Student: The target is a bacterial DUF503 domain-containing protein.

Target sequence: MKCCLGLLTVELHFGESRSLKDRRRIMNSVKERIRQRFNVSVAEADFGDVWQRGGLIISGAAVTPAAVEQCFRSLLSFLEEDPRILVISPQIRYYE

Starting nanobody: QVQLQESGGGLVQAGGSLRLSCATSTHTLSRFNMAWFRQAPGKEREFVAVLKAIGDSTDYANSVKNRFTISRDNAKNTVYLQMNSLKPEDTAVYYCAAQGRRVRLSPDGNSFNWGQGTQVTVSS

The two are predicted to dock like this:
């Protein structure tokens, strides 16, 4: 049986953050919108002391690496349309 | 690949102003997220400003908000960073960066095309 697990890590910059509360609200919104549109697992990476920066850890499974990449490409395109964030370091790894 | 060349760096006294320019090789500058990053000695490269392709929206690092302004001139294929009220803490190499709307996926996470950088030194 052919299968592939993909891991996508993304660093996000949040624009003019008025507070840590605003960043949390935007990040929660982004995570919820991803879960609603994509069949993936989403977790938040810890960036600690830097409140304009955040991170997402995303995993997805498919039958091939190409199918995983297509899913993650669509997910990144979705994130790139959000004016509240800038995608900085999208990094992909495959596990077969 | 978009090619980028920064200019306008130099030595300036605290409280002064500089305008950095980034000449680009693209005729379609409005289709890119255009950003400035900076790197001080011994520090990681850090975000300064972005002008996003979508909506022409701008965002700034908190440390430069209300002092720096990013802009572009599509006719000249050039991006600018106006730097006012400069502080010694602003001393760094400044990099122009371009990111296409289709962000690259790679094992190393590099999603920008980078210029060579221009030195800005702010003296007391």
């Amino acid at each position: 049986m052919k299968c592939c697990l993909g891991l996508l890590t993304v660093e996000l910059h949040f624009g003019e953050s008025r507070s840590l509360k605003d960043r949390r609200r935007i990040m929660n919104s982004v995570k919820e919108r991803i879960r609603q549109r994509f069949n993936v697992s989403v977790a938040e990476a810890d960036f600690g002391d830097v409140w304009q920066r955040g991170g997402l850890i995303i995993s997805g499974a498919a039958v091939t690496p190409a199918a995983v990449e297509q899913c993650f490409r669509s997910l990144l395109s979705f994130l790139e349309e959000d004016p509240r964030i800038l995608v900085i370091s999208p990094q992909i790894r495959y596990y077969e | 690949q978009v090619q980028l060349q920064e200019s306008g760096g130099g030595l300036v006294q605290a409280g002064g102003s500089l305008r950095l320019s980034c000449a680009t090789s693209t005729h379609t500058l409005s289709r890119f997220n255009m950003a400035w990053f900076r790197q001080a000695p011994g520090k990681e490269r850090e975000f300064v400003a972005v002008l996003k392709a979508i909506g022409d929206s701008t965002d700034y690092a908190n440390s430069v908000k209300n002092r720096f302004t990013i802009s572009r001139d599509n006719a000249k294929n050039t991006v600018y960073l106006q730097m006012n009220s400069l502080k010694p803490e602003d001393t760094a190499v400044y990099y122009c960066a371009a990111q296409g709307r289709r962000v690259r996926l790679s094992p190393d996470g590099n999603s920008f095309n980078w210029g060579q950088g221009t030195q800005v030194t702010v003296s007391s």

Tutor: However believable they seem, the structures and binding effects here are all computed, not measured.

Student: Numbering sequentially along each chain, the first round changes the nanobody's Val50 to Ile, Lys52 to His, Arg101 to Tyr and Val103 to Thr. What happens?

Tutor: It ranks lower than the starting design, which remains our baseline. Originally, Val50 rests against the target's Leu86, Lys52 hydrogen-bonds to the target backbone, and Val103 lies against the target's Glu80 and Pro90. The variant cannot be placed reliably, so its contacts are unknown and no single edit takes the blame.

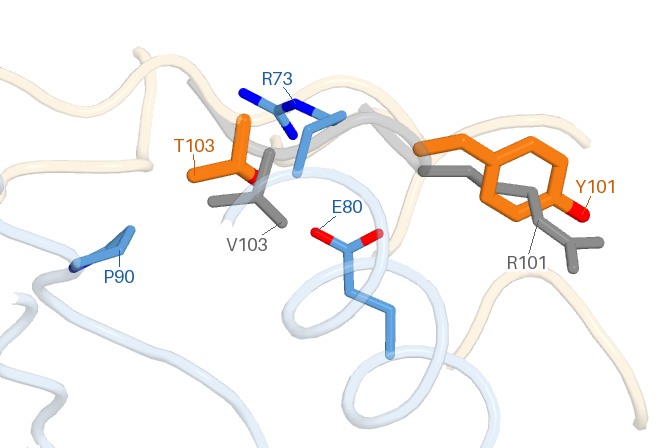
Val103 to Thr and Arg101 to Tyr, overlaid on the baseline pose near Arg73, Glu80 and Pro90, with old side chains gray, new ones orange and target residues blue. Only one of the repeated predictions is pictured each time, with dashes for its possible hydrogen bonds; some don't hold up in repeat predictions, and the text doesn't count them.

Student: What about Val50 to Tyr, Arg102 to Trp, Arg104 to Val and Leu105 to Met?

Tutor: Predicted binding is weaker, and the pose is again uncertain. The arginines only skim the target, but Leu105, in CDR3, nestles among the target's Phe72, Arg73, Leu76, Pro90 and Ile92. Flexible methionine might fill that largely hydrophobic site less well, though the other edits could be responsible.

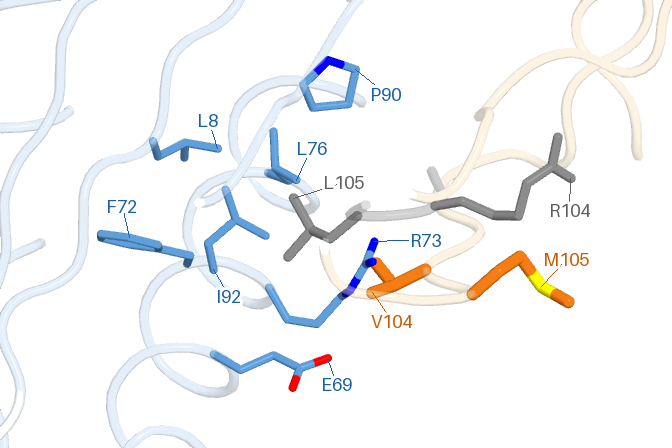
Leu105 to Met and Arg104 to Val, overlaid on the baseline pose near target Phe72, Leu76, Pro90 and Ile92.

Student: And Val50 to Phe, Ser106 to Leu, Gly109 to Phe and Ser111 to Ile?

Tutor: These are predicted to diminish binding. In the baseline, Ser106 pairs backbone to backbone with the target's Ile92, while Gly109 and Ser111 lie near its Pro90. Every replacement is bulkier, so crowding is plausible, but there is no dependable pose to confirm it.

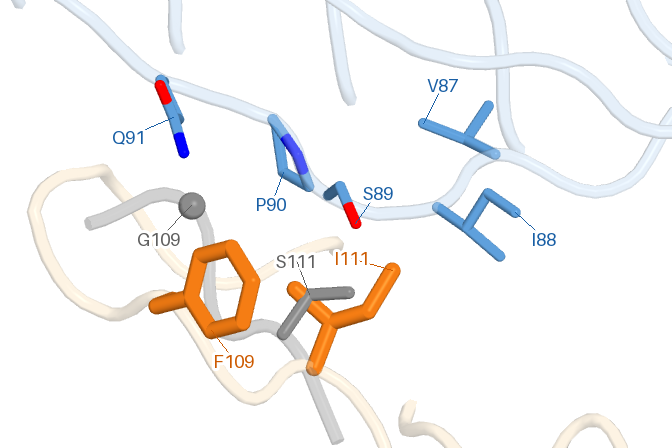
Ser111 to Ile and Gly109 to Phe beside target residues Val87 through Gln91.

Student: How do Asp59 to Tyr, Pro107 to Phe, Asp108 to Gln and Gly109 to Pro fare?

Tutor: They rank lower, with the binding position unresolved. Asp59, in CDR2, normally hydrogen-bonds to the backbone of the target's Glu16, and Pro107's backbone bonds to the target's Gln91. Removing one proline and replacing a glycine with another could also reshape CDR3.

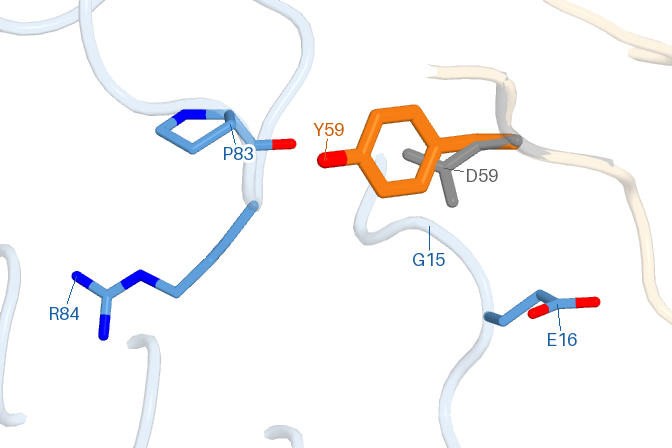
Asp59 to Tyr, overlaid on the baseline pose near target Gly15 and Glu16.

Student: What does Lys52 to Gln do alone?

Tutor: The nanobody is predicted to bind more weakly. This CDR2 lysine donates hydrogen bonds to the backbone of the target's Asp82 and Ile85, and without it no trustworthy pose emerges. Glutamine is shorter and neutral, so I infer that reach and positive charge suit those carbonyl oxygens.

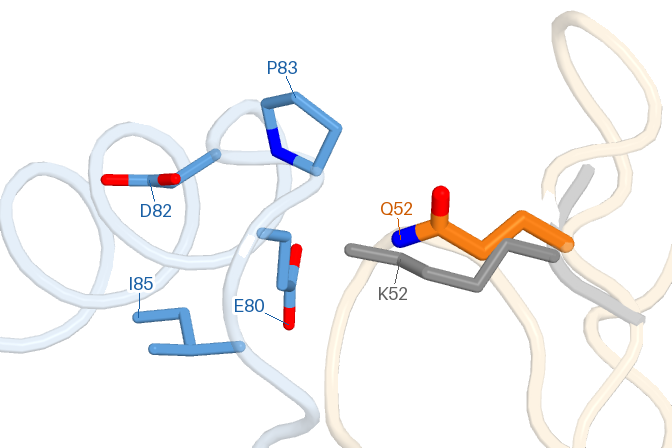
Lys52 to Gln, overlaid on the baseline pose near target Asp82 and Ile85.

Student: Suppose we change Val103 to Ala, Pro107 to Lys, Gly109 to Tyr and Ser111 to Thr.

Tutor: That ranks lower. Alanine offers less surface than valine to the target's Glu80 and Pro90, and losing proline may loosen the loop beside its Gln91. With the variant's placement in doubt, both explanations are guesses.

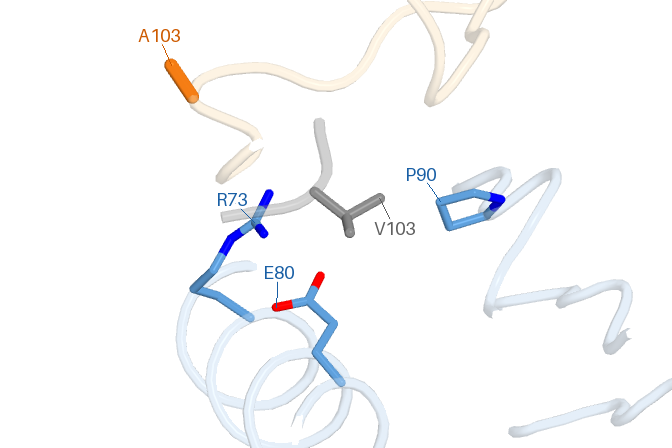
Val103 to Ala, overlaid on the baseline pose near target Arg73, Glu80 and Pro90.

Student: What about just Ser106 to Thr?

Tutor: Its rank is essentially unchanged, so the baseline keeps serine. Threonine preserves the backbone pairing with the target's Ile92, which plausibly explains why an extra methyl matters little. The nanobody's Arg102 also settles against the target's Arg73, without evident benefit.

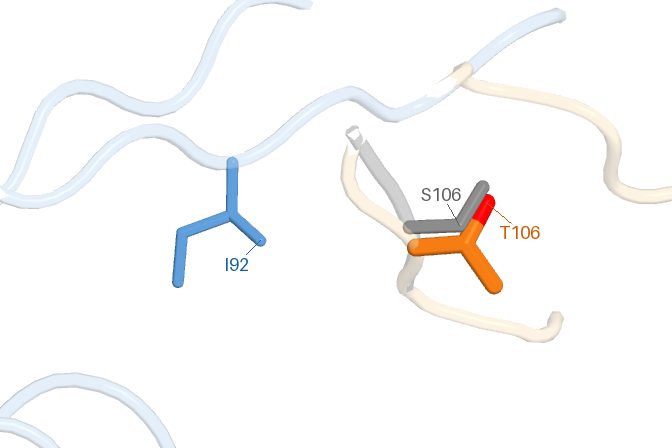
Ser106 to Thr beside target Ile92.

Student: And Arg102 to Ser, Leu105 to Ile, Ser111 to Thr and Phe112 to Tyr?

Tutor: Together they are predicted to diminish binding, leaving no credible pose. Isoleucine branches closer to the backbone than leucine and may fit differently by the target's Phe72 and Leu76. Tyrosine adds a hydroxyl where Phe112 meets the target's nonpolar Ile88. Neither effect is isolated.

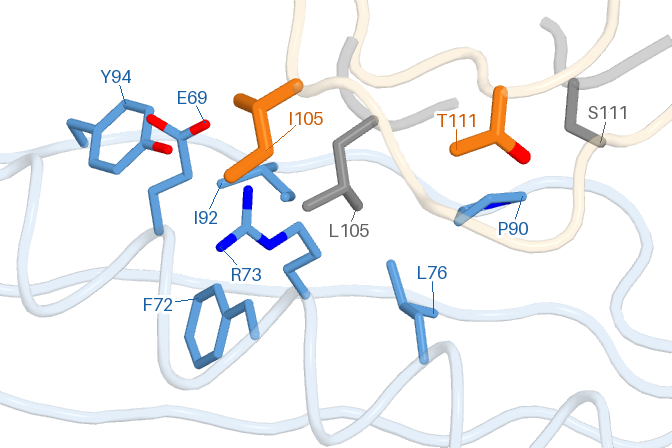
Leu105 to Ile and Ser111 to Thr near target Phe72, Leu76, Pro90 and Ile92.

Student: How about Asp59 to Ser, Arg101 to Asn, Val103 to Phe and Gly109 to Asn?

Tutor: The variant ranks lower and cannot be positioned with confidence. Serine might not reach the target backbone as Asp59 does, and an aromatic ring may be too large for Val103's place beside the target's Glu80. Arg101 and Gly109 have only glancing contacts to lose.

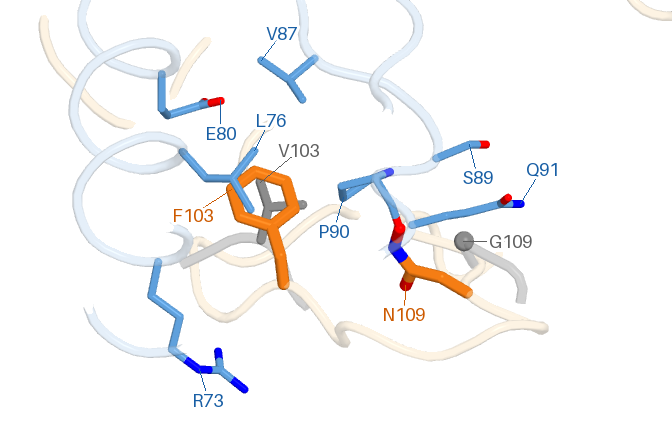
Val103 to Phe and Gly109 to Asn near target Glu80, Val87 and Pro90.

Student: What comes of Val50 to Phe, Lys52 to Met, Ile54 to Tyr and Gly109 to Ser?

Tutor: Weaker binding is predicted, with an unreliable pose. Methionine cannot make lysine's hydrogen bonds, which fits the result with glutamine. But rings also replace the aliphatic side chains touching the target's Leu86 and Glu81, so there are several possible causes.

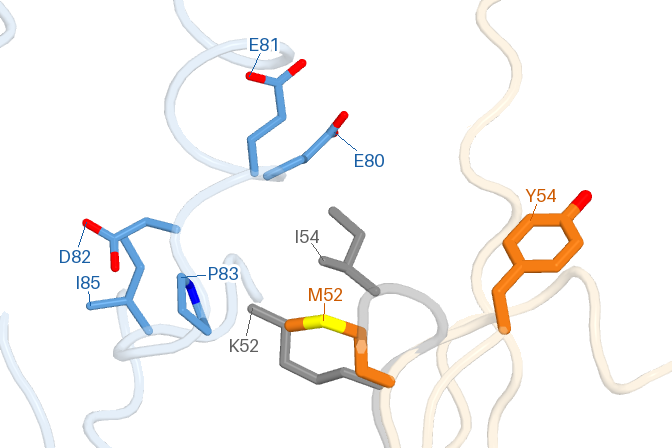
Ile54 to Tyr and Lys52 to Met, overlaid on the baseline pose near target Glu81, Asp82 and Ile85.

Student: And Phe112 to Leu by itself?

Tutor: It ranks lower. This CDR3 phenylalanine leans on Ile88 in a target strand, whereas the leucine variant has no clear docking position. Both side chains are hydrophobic, so the ring's size or flat shape probably matters.

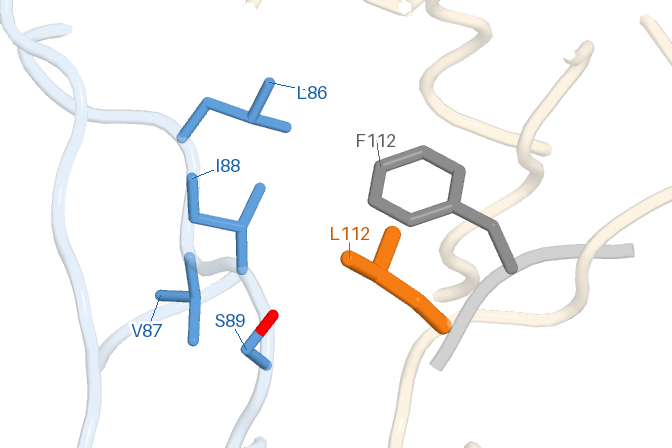
Phe112 to Leu near target Leu86, Val87 and Ile88.

Student: What does Thr58 to Ile do?

Tutor: Predicted binding stays about level. Neither side chain at this CDR2 position makes lasting contact with the target, and the edit is not kept.

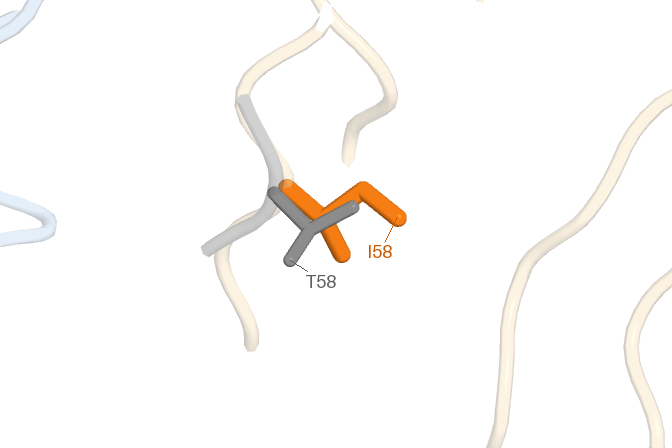
Thr58 to Ile, with no target residue near enough to draw.

Student: And Val103 to Ile?

Tutor: This is predicted to boost binding and becomes the baseline. Valine touches the target's Glu80 and Pro90, with backbone hydrogen bonds to Arg73 and Glu80. Isoleucine gives up those bonds and Pro90, but stays against Glu80 and reaches the target's Val87. Elsewhere, the nanobody's Asn33 gains a hydrogen bond to Glu80, and its Arg102 comes against Arg73.

A little more aliphatic bulk seems to improve the fit. Threonine, alanine and phenylalanine here all belong to lower-ranking variants, though always alongside other edits.

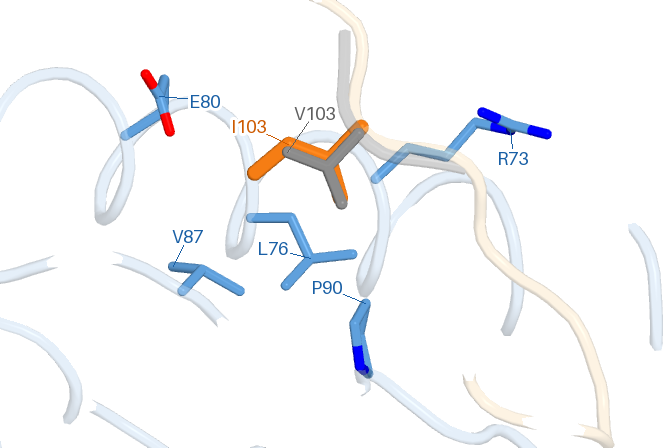
Val103 to Ile among target Arg73, Leu76, Glu80, Val87 and Pro90.

Student: From there, what about Phe32 to Tyr, Ile54 to Val, Ser57 to Thr and Arg102 to Asp?

Tutor: The design is predicted to bind much more tightly, and the baseline takes all four edits. Arg102 presses a positive charge against the target's positive Arg73, while aspartate only brushes that residue. Val54 keeps the contact with the target's Glu81, Thr57 grazes its Pro83, and position 32 still makes no sustained contact. The nanobody's Arg101 also gains a salt bridge to the target's Glu80, and Phe112 now rests on its Leu86.

Relieving repulsion and adding a salt bridge could explain the gain, but no edit can be credited alone.

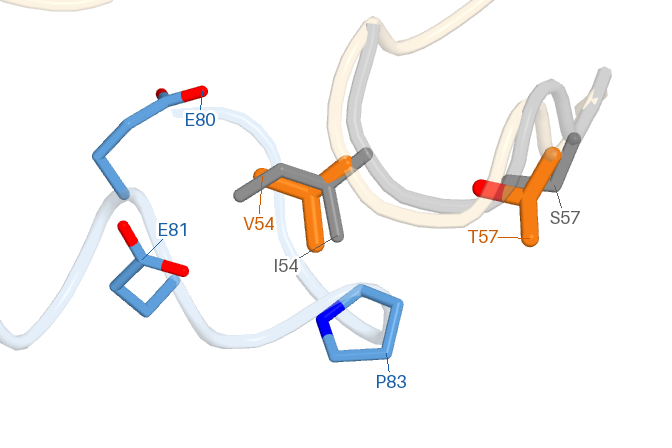
Ile54 to Val and Ser57 to Thr near target Glu80, Glu81 and Pro83.

Student: Then Val54 to Ile, Asp59 to Arg, Ser111 to Asp and Phe112 to Asp?

Tutor: That ranks far lower, and the pose is no longer dependable. In this baseline, Asp59 hydrogen-bonds to the target's His13 and Gly15 backbone, and arginine reverses its charge. The new aspartates put charges where Ser111 and Phe112 meet the target's nonpolar Pro90 and Leu86. Any of these could be costly.

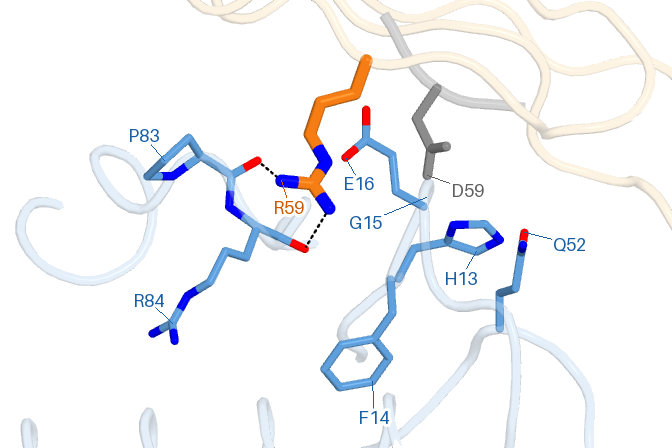
Asp59 to Arg near target His13, Gly15 and Glu16.

Student: How does Phe112 to Leu fare on this baseline?

Tutor: Much weaker binding is predicted. The ring's partner is now the target's Leu86, yet leucine again leaves the placement uncertain. Seeing this in both backgrounds strengthens the inference that hydrophobicity alone is not enough here.

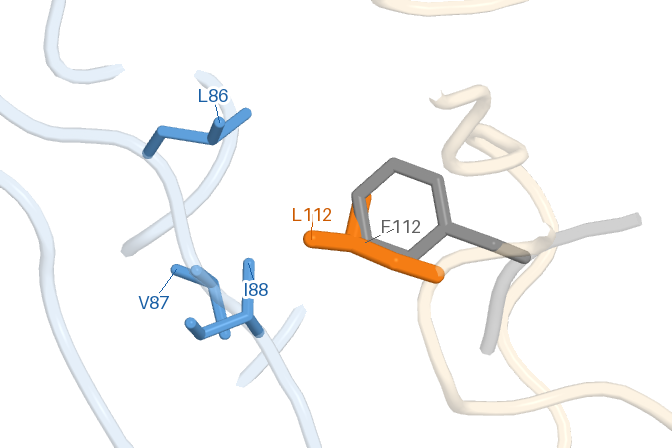
Phe112 to Leu beside target Leu86, Val87 and Ile88.

Student: What about Asp59 to Glu, Asp102 to Ser, Arg104 to Lys and Ser106 to Gly?

Tutor: These are predicted to diminish binding sharply, with no convincing pose. Glutamate keeps the charge but may overshoot the target's His13 and Gly15. Serine removes a negative charge near its Arg73, and glycine could loosen the backbone paired with its Ile92. Their contributions cannot be separated.

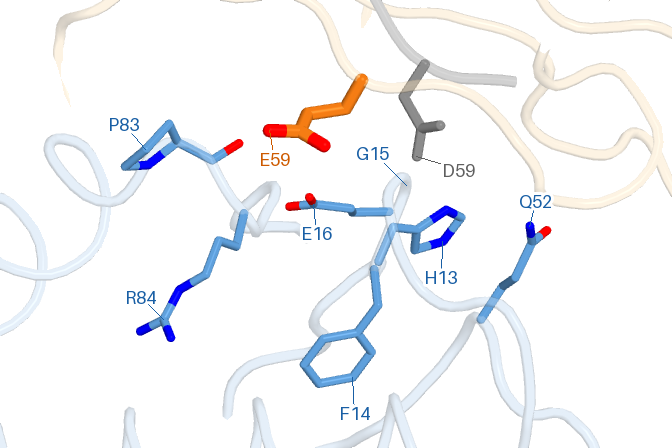
Asp59 to Glu near target His13, Gly15 and Glu16.

Student: And Asp108 to Tyr?

Tutor: It ranks far lower. The backbone of Asp108 hydrogen-bonds to the target's Gln91, which tyrosine merely skims, and the nanobody's Leu105 loses contact with the target's Pro90. A bond made by the backbone can still depend on the side chain, and aspartate may help hold this loop in shape.

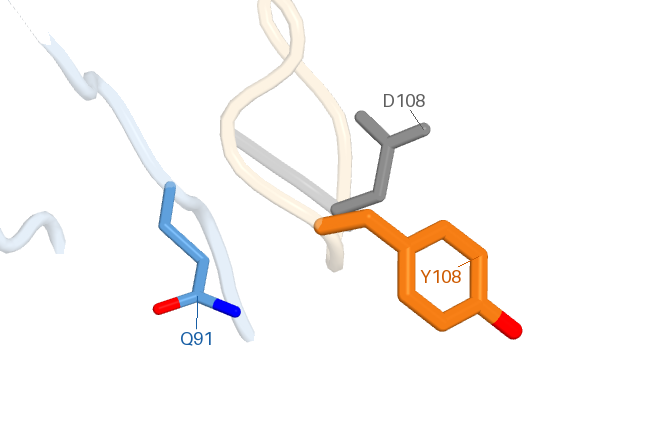
Asp108 to Tyr beside target Gln91.

Student: What does Arg31 to Lys do?

Tutor: The ranking hardly moves, so arginine stays. Neither side chain at this CDR1 position steadily engages the target. Asp59 loses its hydrogen bond to the target's His13 with little apparent cost, so that bond may be dispensable.

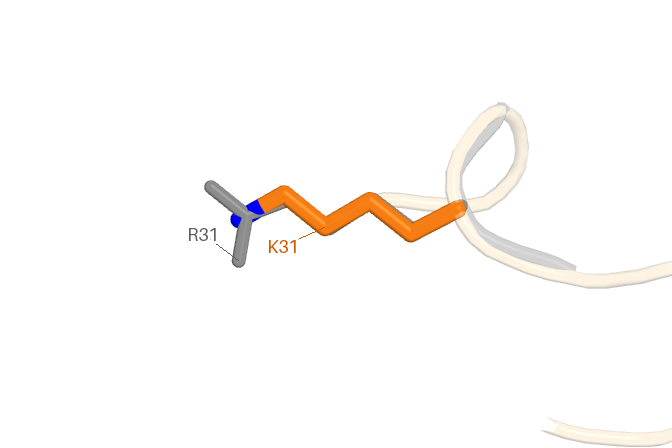
Arg31 to Lys, with no target residue near enough to draw.

Student: Which design is best overall?

Tutor: The one carrying Phe32 to Tyr, Ile54 to Val, Ser57 to Thr, Arg102 to Asp and Val103 to Ile. It ranks far higher than the start, and its interface is predicted with confidence.

Final sequence: QVQLQESGGGLVQAGGSLRLSCATSTHTLSRYNMAWFRQAPGKEREFVAVLKAVGDTTDYANSVKNRFTISRDNAKNTVYLQMNSLKPEDTAVYYCAAQGRDIRLSPDGNSFNWGQGTQVTVSS

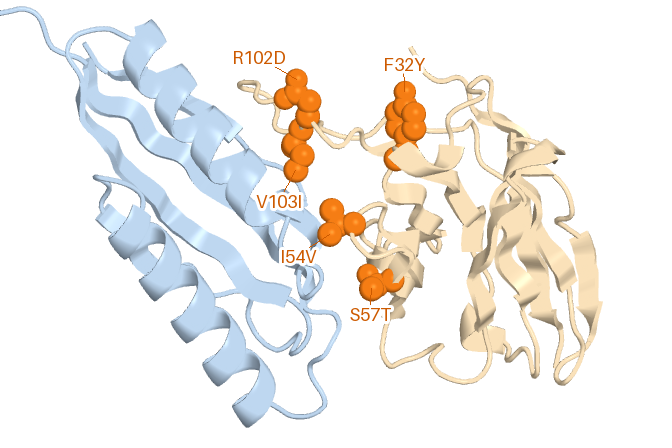
The whole final complex, with the target pale blue, the nanobody pale orange and side chains that differ from the start as orange spheres.

Student: So what does this target want from a binder?

Tutor: The predictions favor hydrophobic side chains of particular shapes. The binder's Ile103 reaches the target's Val87, and Leu105 fills the site formed by its Phe72, Leu76, Pro90 and Ile92. The binder's Phe47, Val50 and Phe112 gather around the target's Leu86.

They also favor matching charges and satisfying exposed backbone. The binder's Lys52 bonds to the backbone of the target's Glu80, Asp82 and Ile85, Arg101 forms salt bridges with its Glu80 and Glu81, and Asp59 meets its His13 and Gly15. Binder residues 106 to 108 bond through their backbone to the target's Gln91 and Ile92, with serine or threonine acceptable at 106.

Single edits give the firmest support, favoring Lys52, Ile103, Asp108 and Phe112. The predictions argue against a shorter, neutral residue at 52, tyrosine at 108 and leucine in place of the ring at 112. More tentatively, they disfavor a positive charge facing the target's Arg73 and added bulk at several interface positions at once.